Designing a minibinder for a HEAT repeat protein

The target is a HEAT repeat domain-containing protein from Alphaproteobacteria, possibly just one domain of it. Its binding site spans helices and loops, mixing nonpolar patches with charged side chains, many of them arginines.

Target sequence: MKHTTDIRVLLRHINRASEFLRWLQADGDHLIASAYLLGGPNWAQRARSVVKAAREGRDLSARRVALKGLQHLLHLDLVQDLKSQEALCFARLHPDDPRADVARQCAEAMSRGVRALEALRLVGIKGSA

The starting binder has 63 residues and two helices: AIEVLERQEKKYKAAIKKLEKELEKEKASPDGQPNYIKWLEFKIKLNKAALKDARDLREALEA

The structures and binding effects described here may be plausible, but they are computed predictions, not measurements. Each mutant is compared with the parent sequence, meaning the best design so far, and a replacement is carried forward only where stated.

1. Problem: Binder Gln8, in the first helix, has no lasting contact with the target. What comes of changing glutamine 8 to serine? Solution: Predicted binding stays about the same. Serine makes no lasting contact either, and binder Asn35 loses its hydrogen bond to the backbone of target Leu93 at no evident cost.

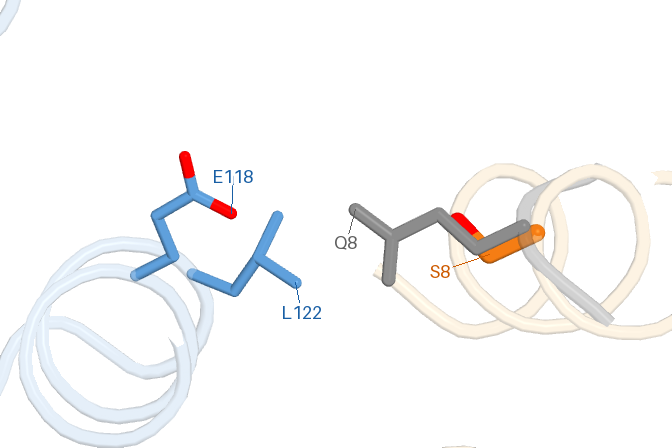
Glutamine 8 to serine, with the old side chain gray, the new one orange, and target Glu118 and Leu122 blue. Each close-up shows one of several predicted models, with close polar atoms joined by dashes; the text goes by what most predictions agree on, which may be fewer bonds.

2. Problem: Late in the second helix, binder Ala60 rests against target Val9. How does changing alanine 60 to isoleucine affect binding? Solution: It is predicted to diminish binding. Isoleucine touches target Asp6 as well as Val9, but binder Leu57 loses Val9, and binder Asn35 shifts its hydrogen bond from target Leu93 to Arg104. The branched side chain may crowd Leu57 away from its partner.

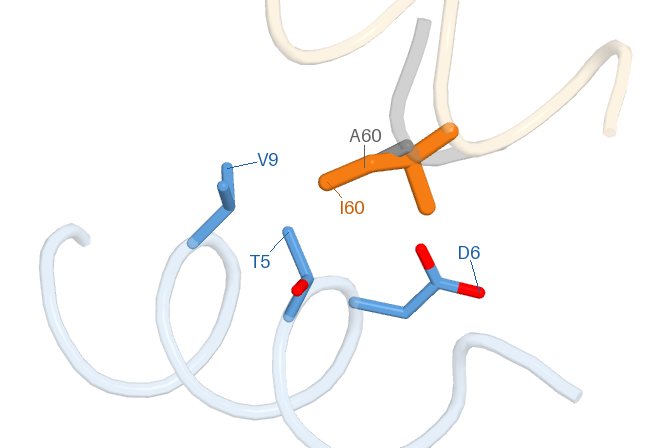
Alanine 60 to isoleucine, with target Thr5, Asp6 and Val9.

3. Problem: Binder Phe42, in the second helix, lies against target Arg104, Ala107 and Glu108. What follows from changing phenylalanine 42 to glutamate? Solution: The modelled interaction is about as strong as before. The ring's packing disappears, and the glutamate sits near the like charge of Glu108. Binder Asn35 and Trp39 gain hydrogen bonds to the target backbone while binder Lys38 loses its own, so nearby adjustments may compensate.

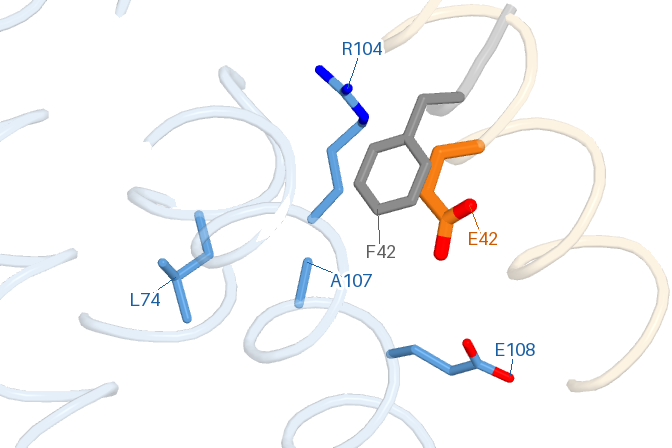
Phenylalanine 42 to glutamate, with target Leu74, Arg104, Ala107 and Glu108.

4. Problem: Midway along the second helix, binder Ala49 only grazes target Arg115. Does changing alanine 49 to glycine matter? Solution: The modelled interaction gets weaker. Glycine still grazes Arg115, while binder Ala1 loses contact with target Leu122. Glycine makes a backbone more flexible, so a less stable helix is a likely cause.

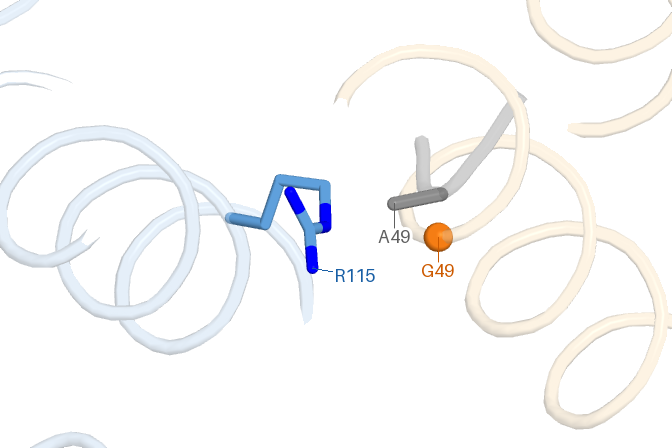
Alanine 49 to glycine, with target Arg115.

5. Problem: Binder Lys45, in the second helix, forms a salt bridge with target Glu108. What does changing lysine 45 to arginine do? Solution: Computed binding hardly moves. Arginine finds no steady partner, and binder Lys38 loses its hydrogen bond to the backbone of target Pro95. The salt bridge apparently contributes little.

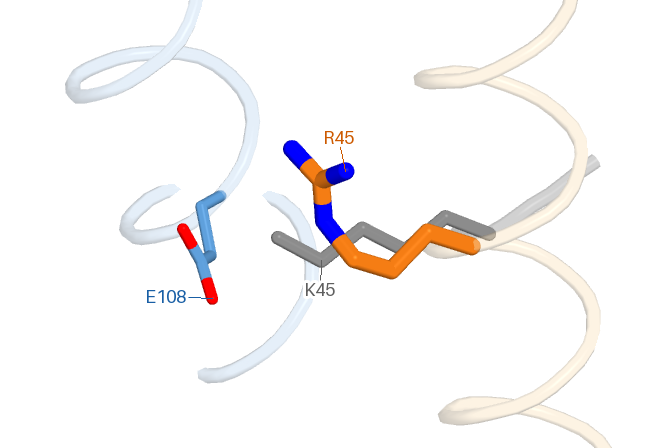
Lysine 45 to arginine, with target Glu108.

6. Problem: On the same helix, binder Lys43 touches target His75 and pairs with the charge of Asp77. What if we change lysine 43 to leucine? Solution: Predicted binding holds level. Leucine gives up the salt bridge but lies against target His75 and Leu76, perhaps an even trade of charge pairing for nonpolar contact.

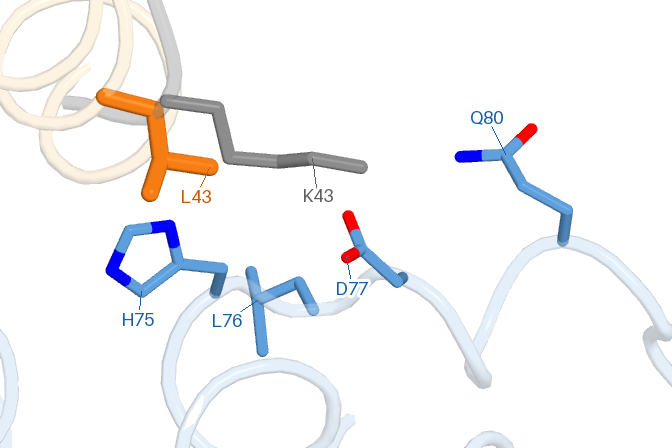
Lysine 43 to leucine, with target His75, Leu76, Asp77 and Gln80.

7. Problem: Early in the second helix, binder Asn35 touches target Phe90 and Pro95 and hydrogen-bonds to the backbone of Leu93. What happens on changing asparagine 35 to leucine? Solution: The replacement is predicted to boost binding, and this mutant becomes the parent sequence. Leucine nestles among target Phe90, Leu93, Pro95 and Ala100. Binder Trp39 gains contact with target Leu38 and Ala100 and a hydrogen bond to the backbone of Leu74, although binder Lys38 loses its bond to Pro95. This nonpolar patch probably suits leucine better than a polar amide.

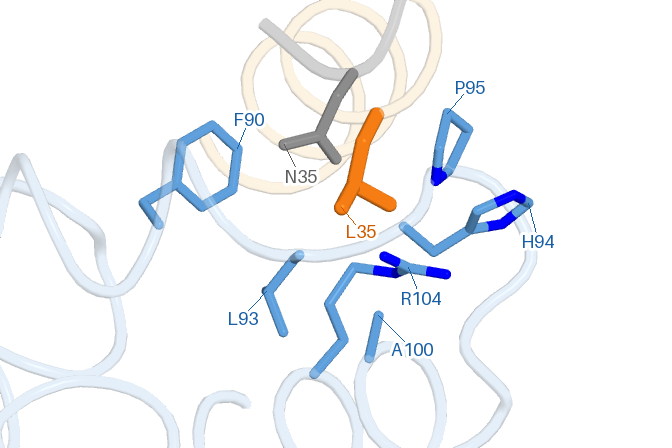
Asparagine 35 to leucine, with target Phe90, Leu93, Pro95 and Ala100.

8. Problem: Binder Leu46, in the middle of the second helix, presses against target His75 and Glu108. What is the effect of changing leucine 46 to alanine? Solution: The modelled interaction gets stronger, and Ala46 joins Leu35 in the parent sequence. Alanine only brushes target Ser111 and Arg115. Binder Phe42 exchanges target Arg104 for His75, and binder Trp39 loses target Leu38. Leucine may have been too bulky for these polar surroundings, and removing it may let Phe42 settle differently.

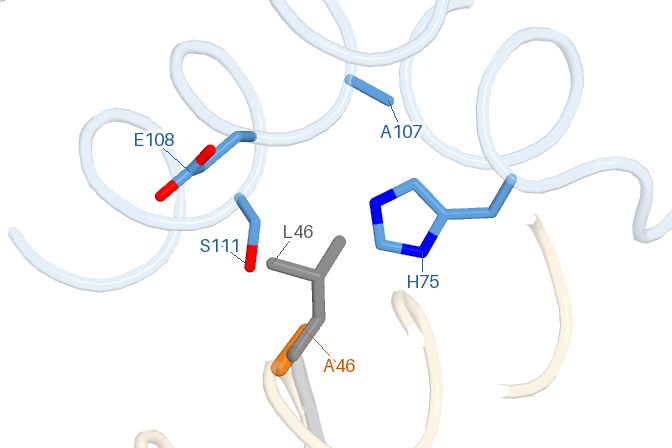
Leucine 46 to alanine, with target His75, Ala107, Glu108 and Ser111.

9. Problem: Binder Glu6, in the first helix, has no regular partner on the target. Does changing glutamate 6 to lysine make a difference? Solution: Essentially none is predicted. Lysine finds no partner either, so the reversed charge is probably too distant to matter.

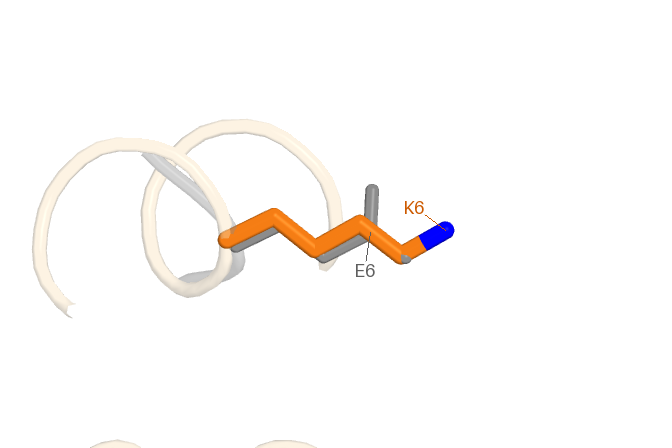
Glutamate 6 to lysine, with no target residue near enough to draw.

10. Problem: Binder Tyr36, early in the second helix, leans on target Leu76 and Phe90. How does the design respond to changing tyrosine 36 to methionine? Solution: Expected binding is much the same. Methionine keeps Phe90 but loses Leu76, while binder Pro34 gains contact with target Pro95. The aromatic ring seems dispensable here.

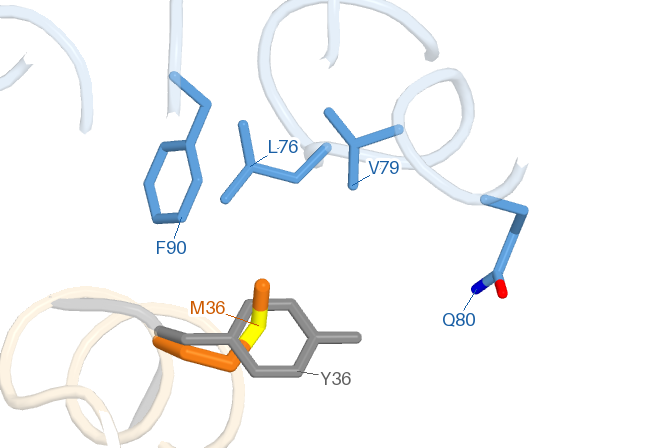
Tyrosine 36 to methionine, with target Leu76, Val79, Gln80 and Phe90.

11. Problem: Binder Gln33, in the loop between the helices, makes no persistent target contact. What results from changing glutamine 33 to lysine? Solution: The modelled interaction is little altered. Lysine also stays unengaged, suggesting that the added charge has nothing to pair with.

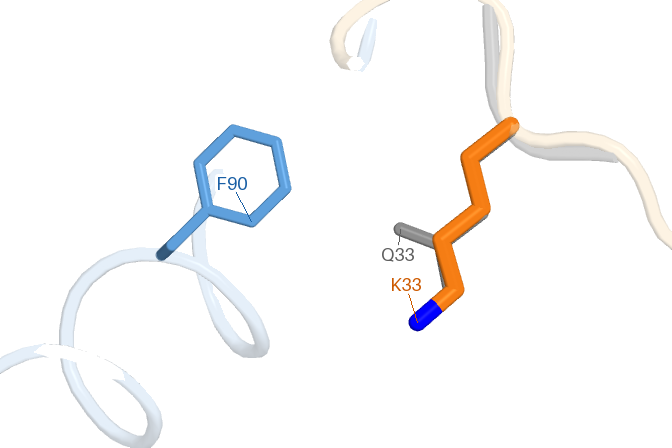
Glutamine 33 to lysine, with target Phe90.

12. Problem: At that same unengaged loop position, what about changing glutamine 33 to leucine? Solution: Again, predicted binding matches the parent sequence closely. Leucine makes no lasting contact, so a nonpolar side chain seems to offer little unless it settles against the target.

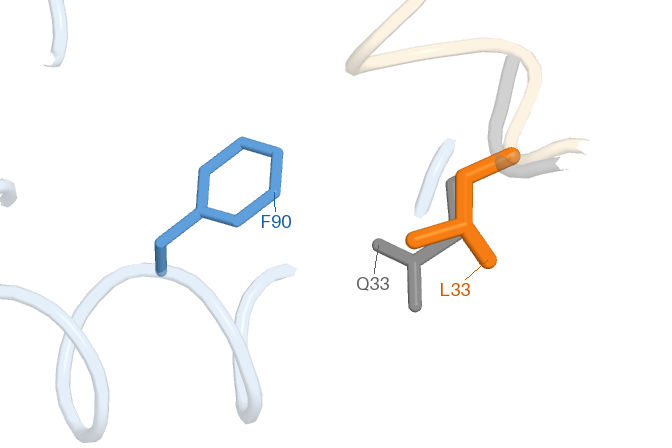
Glutamine 33 to leucine, with target Phe90.

13. Problem: The binder's last residue, Ala63, lightly touches target His3 and Asp6. What does changing alanine 63 to asparagine bring? Solution: Computed binding is practically unchanged. Asparagine merely skims target Lys2, and this chain end is probably too loosely engaged to count.

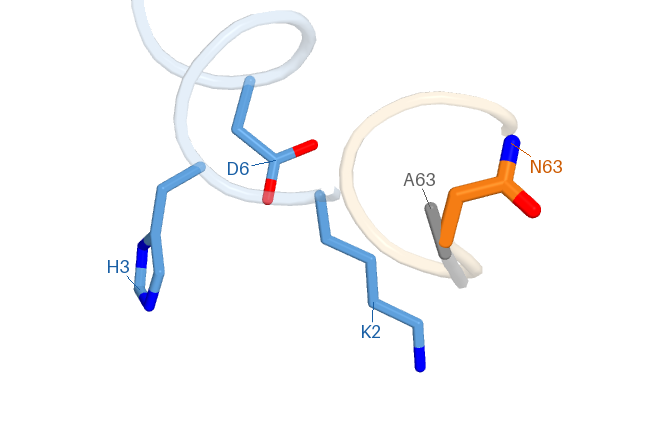
Alanine 63 to asparagine, with target Lys2, His3 and Asp6.

14. Problem: Return to binder Ala49, at the fringe of target Arg115. What should we expect from changing alanine 49 to glutamine? Solution: The modelled interaction keeps roughly its strength, and the contact with Arg115 remains marginal. Alanine and glutamine both suit helices, which supports the idea that glycine's cost lies in the backbone.

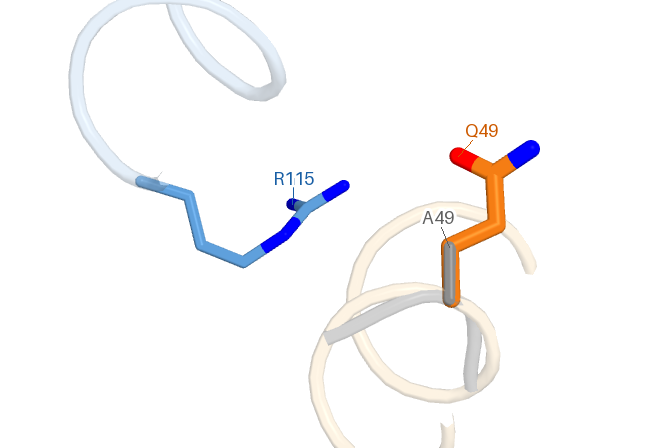
Alanine 49 to glutamine, with target Arg115.

15. Problem: Binder Leu57, late in the second helix, sits among target Val9, Ala119 and Val123. What is the effect of changing leucine 57 to alanine? Solution: This is predicted to weaken binding greatly. Alanine scarcely reaches Val9, and binder Leu5, Asp53 and Ala60 lose their packing against target Leu122, His13 and Val9, respectively. Leucine likely anchors this end of the interface by filling a nonpolar patch.

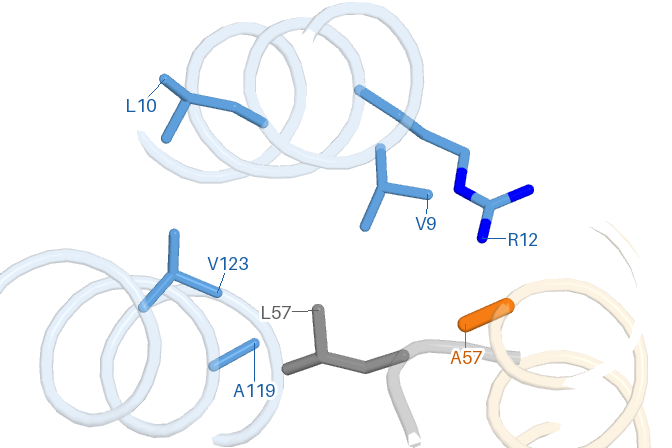
Leucine 57 to alanine, with target Val9, Leu10, Arg12, Ala119 and Val123.

16. Problem: Binder Leu35 contacts target Phe90, Leu93, Pro95 and Ala100. What happens on changing leucine 35 to aspartate? Solution: The modelled interaction gets far weaker. Aspartate makes only glancing contact with target Phe90, Leu93, Pro95 and Arg104. Binder Trp39 loses its packing against target His75 and Ala100 and its hydrogen bond to Leu74. Burying a charge in this nonpolar patch is probably costly, which fits the predicted order of leucine, then asparagine, then aspartate.

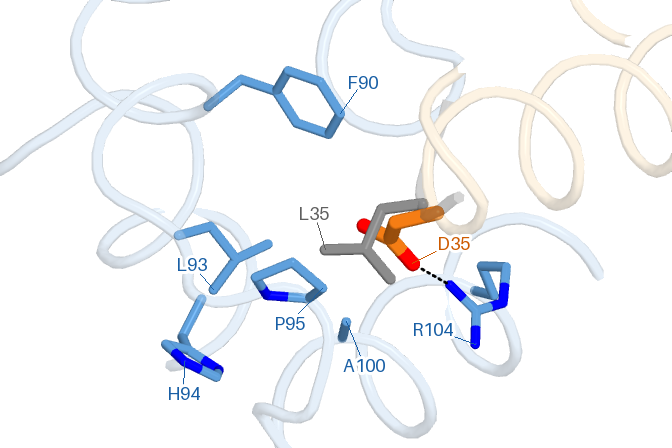
Leucine 35 to aspartate, with target Phe90, Leu93, Pro95, Ala100 and Arg104.

The best design combines asparagine 35 to leucine with leucine 46 to alanine, and is predicted to bind far more strongly than the starting binder.

Final sequence: AIEVLERQEKKYKAAIKKLEKELEKEKASPDGQPLYIKWLEFKIKANKAALKDARDLREALEA

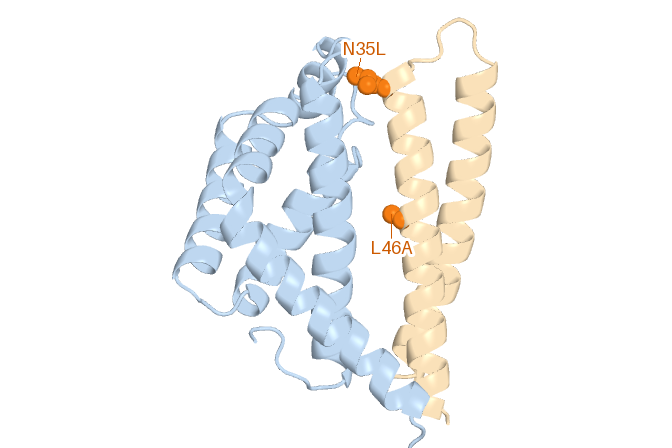
The final complex, with the target pale blue, the binder pale orange, and the replaced side chains Leu35 and Ala46 as orange spheres.

So what does this target want? The predictions favor a helix with a nonpolar anchor near each end: binder Leu35 against target Phe90, Leu93, Pro95 and Ala100, and binder Leu57 against target Val9, Ala119 and Val123. Between them, binder Trp39 packs broadly, binder Asp53 forms salt bridges with target Arg16 and Arg115, and binder Asp56 pairs with target Arg12, although no mutant tests these positions directly.

The predictions also favor small side chains at binder positions 46 and 60, where alanine does better than leucine and isoleucine, respectively. Positions 36, 42, 43 and 45 each tolerate the replacement tried, as do the peripheral positions 6, 8, 33 and 63. The changes to avoid are a negative charge at 35, a shortened side chain at 57, branched bulk at 60, and glycine within the helix at 49.